Client: How does a nanobody grip a mostly helical site where leucine, methionine and aromatic side chains lie among glutamates and polar loops? My target is a GTP-binding protein, or possibly one domain of it.

Target: MSLEKHDLIHELPESKEAIHLLKTNSTHFAKLFDEYHEVDHAVHRVETGAENTSDEYLENLKKKRLNLKDQLFSMIREYEASTAS

Starting nanobody: QVQLVESGGGLVQPGGSLRLSCAASGSISSALIVGWYRQAPGEQRESVASMLPGDKTKYADSVKGRFTISRDNAKNTVALQMNSLKPEDTAVYYCHAMQIQGPTLIHYWGQGTQVTVSS

The predicted pose of the binder on its target:
């Protein structure tokens, strides 16, 4: 085992408020958020040996995780840019 | 769709007050954020005041304690009370609203109203 979980709140601790508001006010964001964490947990299970998959399947999970992360970050950053600071 | 129309701008002396108002077509209660931006000539547009869900407010440091944002969902309006105005507050002020529609954050802007603070 060598890879850390990619918890979204851990990666953007200053954005906890935005994440909570977007989850509450966007079913789309909430769905992406849940899917991101499901995929991240699946990657973690494979990498720690708790689940067996092909190397190709694992790499596809990692690509999906990155894509979901990019979508979530984009929404978070656009939301925060719309608030006074 | 939301259309925004500002009013209340004008010329005022330093230390004076103005109240900006923004009338919306359609309900602003569906907007996730409503707020006010300003832009001075040659400067980037900046957020001045925002109202978030739960009537939470945020202000730029340069206006804290002097400006107050409020909204009246029944009248479908957003207001900015500006007190203790300074020459550096001179700008075009824009009403702003943001909605979420699926994967997209949709921004609505008014046409702007000029505020000039000068002796």
């Amino acid at each position: 085992m060598s890879l850390e979980k990619h918890d979204l709140i851990h990666e953007l601790p200053e954005s906890k408020e935005a994440i909570h508001l977007l989850k509450t006010n966007s079913t789309h964001f909430a769905k992406l958020f849940d899917e991101y964490h499901e995929v991240d947990h699946a990657v973690h299970r494979v990498e720690t040996g708790a689940e067996n998959t092909s190397d190709e399947y694992l790499e596809n999970l990692k690509k999906k995780r990155l894509n979901l992360k990019d979508q979530l970050f984009s929404m978070i950053r656009e939301y925060e840019a719309s608030t006074a600071s | 769709q939301v259309q925004l129309v500002e009013s209340g701008g004008g010329l005022v002396q330093p230390g004076g007050s103005l109240r900006l108002s923004c009338a919306a077509s359609g309900s602003i209660s569906s907007a996730l954020i409503v707020g006010w931006y300003r832009q001075a000539p040659g400067e980037q547009r900046e957020s001045v005041a925002s109202m978030l869900p739960g009537d939470k407010t945020k202000y730029a440091d340069s206006v804290k304690g002097r400006f107050t944002i409020s909204r009246d969902n029944a009248k479908n309006t957003v207001a900015l009370q500006m007190n203790s105005l300074k020459p550096e507050d001179t700008a075009v002020y824009y009403c702003h609203a943001m909605q979420i529609q699926g994967p997209t954050l949709i921004h609505y802007w008014g046409q702007g109203t000029q505020v000039t603070v000068s002796s």

Consultant: It has to cover greasy surface while leaving polar groups with partners or water. All structures and binding effects here are computed predictions, not measurements. Numbering is sequential along each chain, with no antibody scheme.

Client: Rate the binder mutation S50F: helps, hurts, or neutral?

Consultant: Hurts, by prediction. In CDR2, S50 lies against target T83 and hydrogen-bonds to the A84 backbone. Phenylalanine has no hydroxyl and may crowd this loop; the mutant cannot be placed reliably.

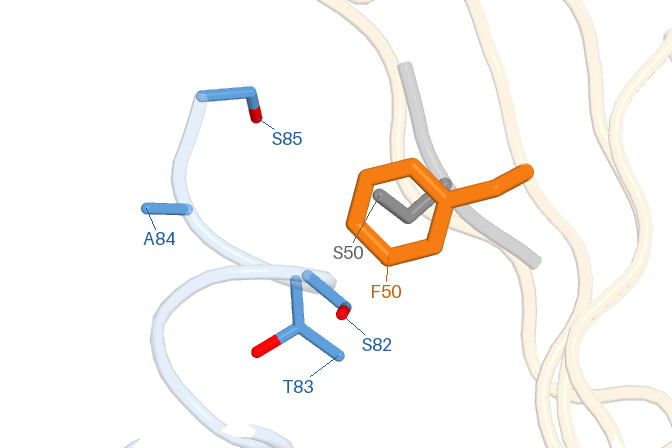
S50F beside target S82, T83, A84 and S85, with the old side chain gray, the new orange and target residues blue. Throughout, dashed lines are the polar contacts of just the one model drawn; the text follows the consensus of the predictions, so the two can differ.

Client: Any binding penalty from L32P/L52V?

Consultant: Yes, a large predicted penalty. Binder L32 in CDR1 touches target N25 and Y79, while L52 in CDR2 meets target T83. No convincing complex emerges, perhaps because proline distorts CDR1 or valine falls short.

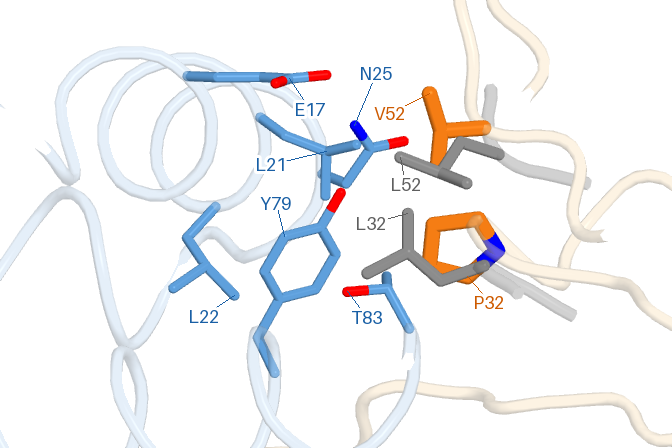
L32P/L52V with target L21, N25, Y79 and T83.

Client: Tell me plainly whether S50N/I100E/L105T helps or harms binding.

Consultant: Harms, badly, in the model. Besides replacing S50, it puts polar groups in CDR3, where I100 meets target S26 and L105 covers target M75, E78 and Y79. Lost hydrophobic contact is plausible, though the new arrangement is uncertain.

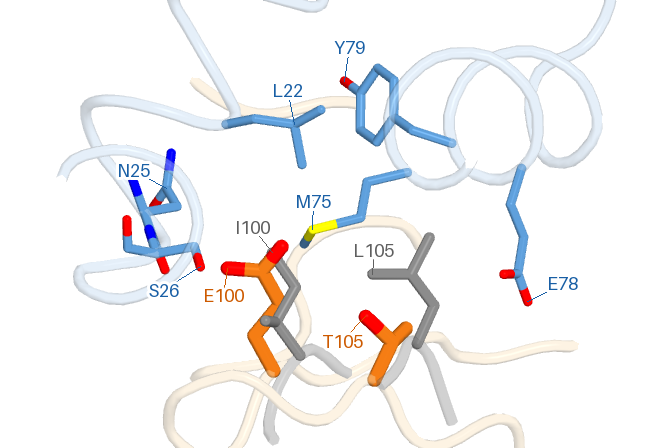
I100E/L105T laid onto the earlier pose, with target S26, M75, E78 and Y79.

Client: Is G102P predicted to improve on the best design so far?

Consultant: No, a big step backward, with no dependable pose. G102 in CDR3 only grazes target S26, H28 and M75, so lost contacts explain little. Proline may forbid a backbone shape the loop needs.

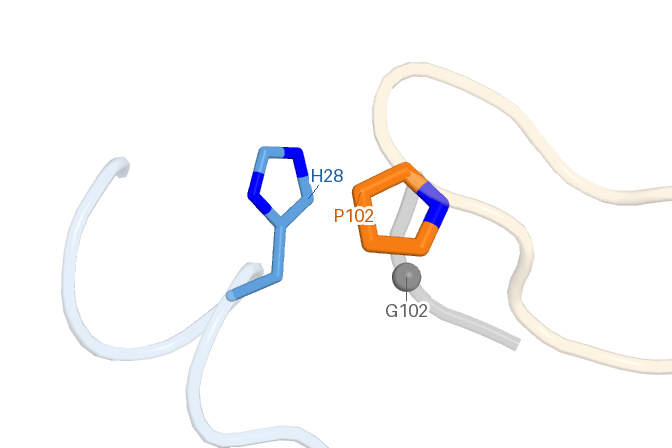
G102P beside target H28.

Client: Would K58R/G102Y tighten or loosen the grip?

Consultant: Loosen it greatly, the prediction says. K58 in CDR2 forms a salt bridge with target E17 and touches A84. Arginine keeps the charge, so I suspect tyrosine's bulk, but the placement is unresolved and either could be responsible.

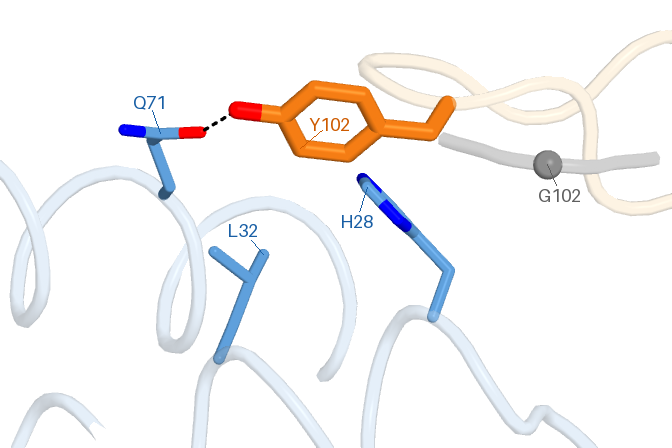
G102Y with target H28, L32 and Q71.

Client: How would you rate L52F/L105A?

Consultant: It hurts predicted binding severely, leaving no credible pose. Alanine probably cannot span target M75, E78 and Y79 as leucine does, and phenylalanine may fit poorly beside target T83.

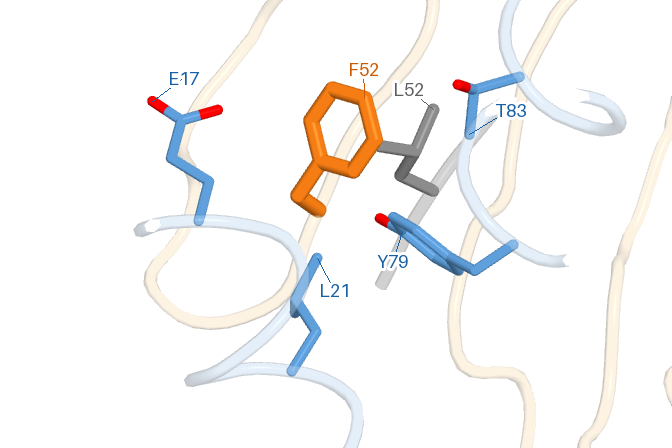
L52F with target E17, L21, Y79 and T83.

Client: Any penalty from I33L/G102L?

Consultant: Yes, a computed penalty, so the starting design still leads. I33 in CDR1 rests on target Y79 and S82. Changed branching there or added bulk at 102 could spoil the fit; the mutant's contacts are too uncertain to say.

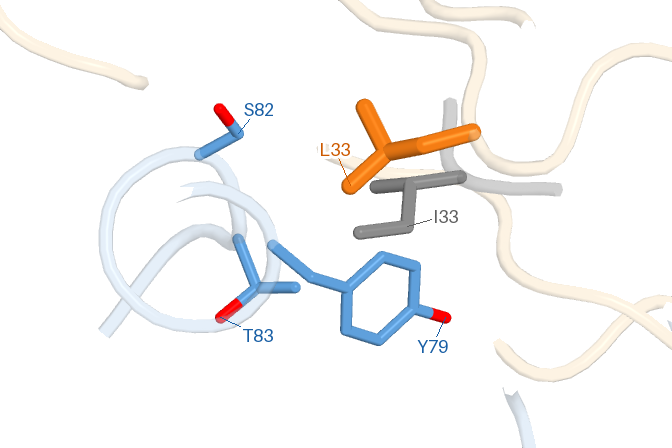
I33L with target Y79, S82 and T83.

Client: Plainly, does L105W help or harm?

Consultant: It helps predicted binding greatly and becomes the best design so far. Tryptophan keeps leucine's contacts with target E78 and Y79, reaches L22 and hydrogen-bonds to the M75 backbone. A broad ring with an NH donor seems to suit this partly greasy, partly polar patch. Nearby, framework Y37 gains a hydrogen bond to the target S82 backbone, while binder S50 loses its bond.

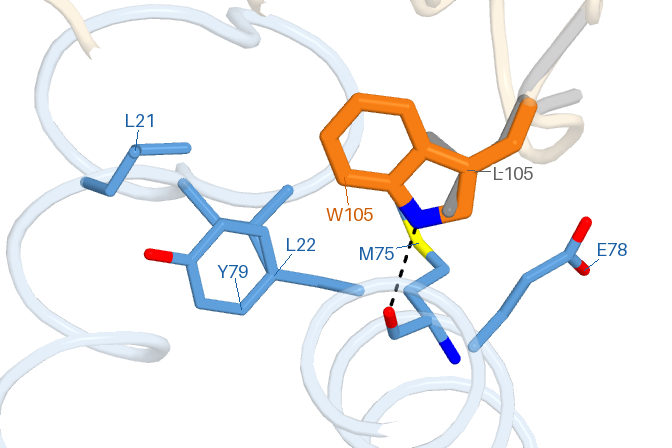
L105W with target L22, M75, E78 and Y79.

Client: Would you let me know whether L32M/G102V is predicted to improve on that?

Consultant: Yes, an improvement, and both carry forward. Where glycine hardly reaches the target, valine nestles against target H28, F29, L32 and M75. Binder position 32 meanwhile gives up steady contact with target L21 and N25. Compact filling of a hydrophobic patch by valine is the likelier cause, though neither mutation is tested alone.

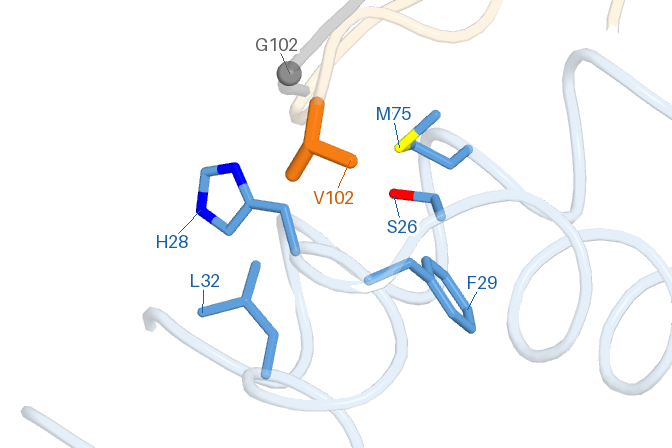
G102V with target H28, F29, L32 and M75.

Client: Would P53I/G54N/M98L tighten or loosen the grip?

Consultant: Tighten it, as modelled, and all three are kept. In CDR2, I53 retains target N25 while N54 takes over proline's contact with target L21. In CDR3, position 98 moves from target S82 to Y79. Binder M32 now meets target L21, L22 and N25, which may help offset the loss of binder L52's packing and K58's salt bridge.

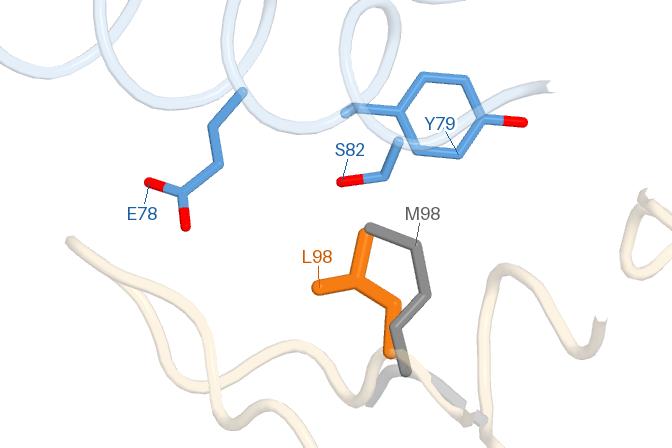
M98L with target E78, Y79 and S82.

Client: Rate W105P: helps, hurts, or neutral?

Consultant: Hurts sharply, by prediction, with no trustworthy pose. Proline removes the indole that covers target L22, M75, E78 and Y79, along with its hydrogen bond, and may also bend CDR3.

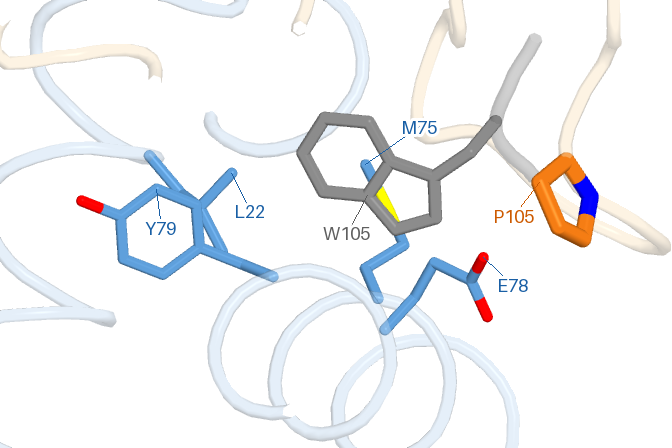
W105P with target L22, M75, E78 and Y79.

Client: Is there a binding penalty from M32Y/L52Y?

Consultant: Yes, a heavy one is expected. Flexible M32 fits among target L21, L22, N25 and Y79, while binder L52 just brushes the surface. One or both rigid rings may not fit, but no reliable complex shows which.

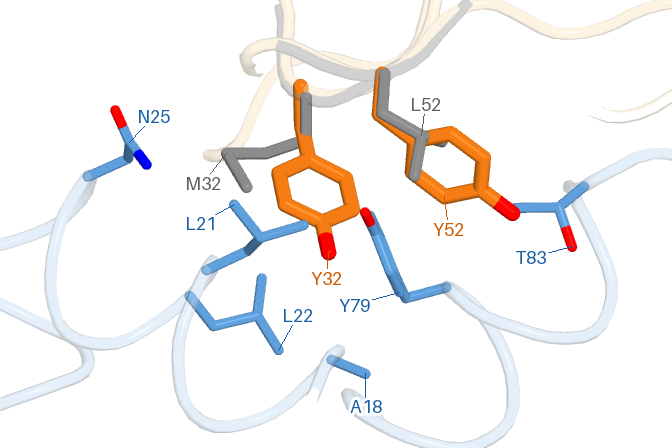
M32Y/L52Y laid onto the earlier pose, with target L21, L22, N25, Y79 and T83.

Client: Tell me whether L98M helps or harms.

Consultant: Neither, really, in the model, so L98 stays. Methionine trades target Y79 for E78 and S82, apparently an even exchange. This suggests the earlier triple's gain owes more to positions 53 or 54.

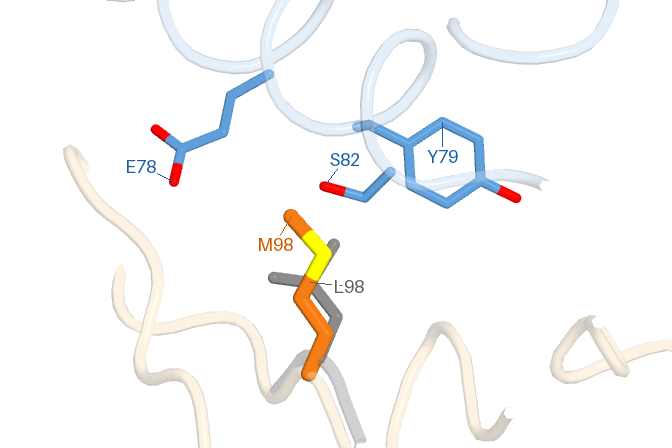
L98M with target E78, Y79 and S82.

Client: Is I100G/T104I a predicted improvement on the best design so far?

Consultant: No, a long step backward. Glycine gives up I100's contacts with target S26 and M75, and I104 in CDR3 finds no steady partner. Binder V102 also loses target F29 and M75, so I100 may brace the loop.

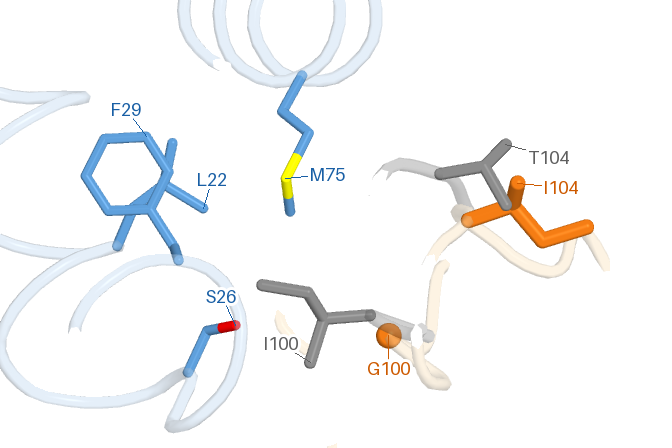
I100G/T104I with target L22, S26, F29 and M75.

Client: Would L52D/T104L make the grip tighter or looser?

Consultant: Much looser, by prediction. Aspartate touches target L21 but brings negative charge near E17, probably causing repulsion. L104 makes no lasting contact, and framework S47 loses its hydrogen bond to the target A84 backbone.

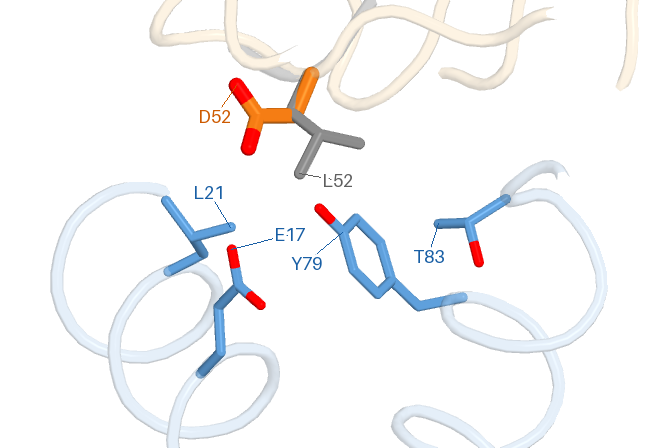
L52D with target E17, L21, Y79 and T83.

Client: Your rating for L52Q/T104I?

Consultant: Neutral, as computed, so neither is kept. Uncharged glutamine lies against target L21 and hydrogen-bonds to Y79, perhaps only repaying the cost of shedding water. Like threonine, I104 merely skims target M75. Its apparent harmlessness here points to glycine as the trouble in I100G/T104I.

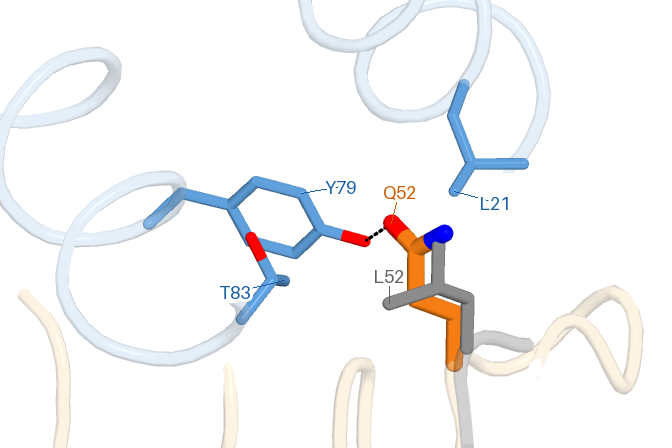
L52Q with target L21, Y79 and T83.

Client: Any penalty from I33H/S50T?

Consultant: Yes, a large predicted one. Histidine adds hydrogen bonds to target Y79 and the S82 backbone, and threonine keeps serine's contacts, so local contacts don't explain it. Farther away, binder I100 and V102 both lose target M75, and V102 loses target F29. The larger side chains may shift how the nanobody sits.

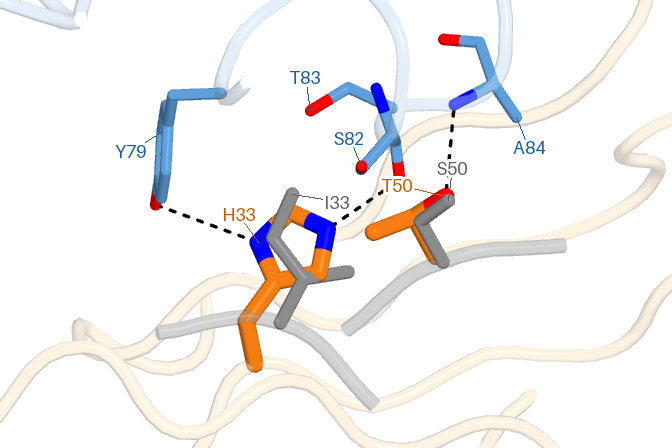
I33H/S50T with target Y79, S82, T83 and A84.

Client: Plainly, does S50G/L98E/I100P help or harm?

Consultant: It harms modelled binding greatly, and no clear pose remains. It removes the serine hydroxyl, puts charge where L98 meets target Y79 and constrains the loop where I100 meets target S26 and M75. Any of these could contribute.

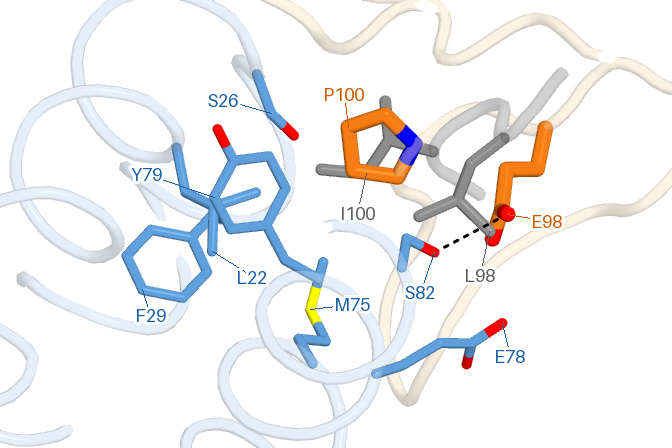
L98E/I100P with target S26, M75, E78 and Y79.

Client: Would you expect I53P/W105L to improve on the best design so far?

Consultant: No, it is a major predicted step backward, with uncertain placement. Both positions revert to their starting residues. Proline at 53 touches target N25 in earlier designs, as isoleucine does, so I mainly suspect the loss of tryptophan's reach and hydrogen bond.

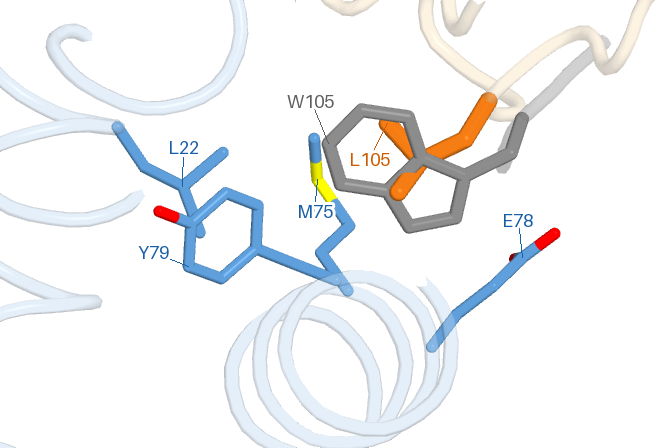
W105L with target L22, M75, E78 and Y79.

Client: Which design is best overall?

Consultant: The one carrying L32M/P53I/G54N/M98L/G102V/L105W. It is predicted to bind far better than the start, with a confidently modelled interface.

Its sequence: QVQLVESGGGLVQPGGSLRLSCAASGSISSAMIVGWYRQAPGEQRESVASMLINDKTKYADSVKGRFTISRDNAKNTVALQMNSLKPEDTAVYYCHALQIQVPTWIHYWGQGTQVTVSS

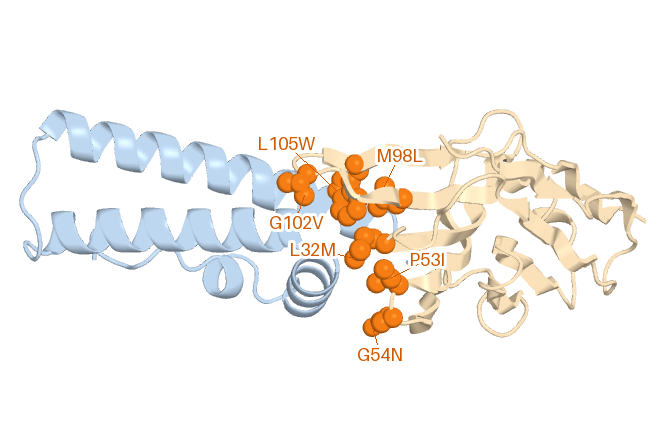
The whole final complex, with the target pale blue, the binder pale orange and side chains that differ from the start as orange spheres.

Client: What does this target want from a binder?

Consultant: The predictions favor a hydrophobic CDR3 around target M75 and Y79. Tryptophan at 105 has the clearest support, joined by compact valine at 102, isoleucine at 100 and either leucine or methionine at 98. Binder M32, I53 and N54 together cover target L21 and N25, while I33 rests on target Y79, though none is tested alone.

The favored design also keeps polar anchors: binder Y37, S47 and small S50 bond to the target backbone at S82 or A84, K56 pairs with target E17, and H107 bonds to target E78.

The predictions argue against proline at 102 or 105 and bulk at 50. Less directly, they discourage shrinking 100 or 105, aromatic rings at 32 or 52, and negative charge near target E17. Extra hydrogen bonds appear to be a poor trade when CDR3 packing is lost.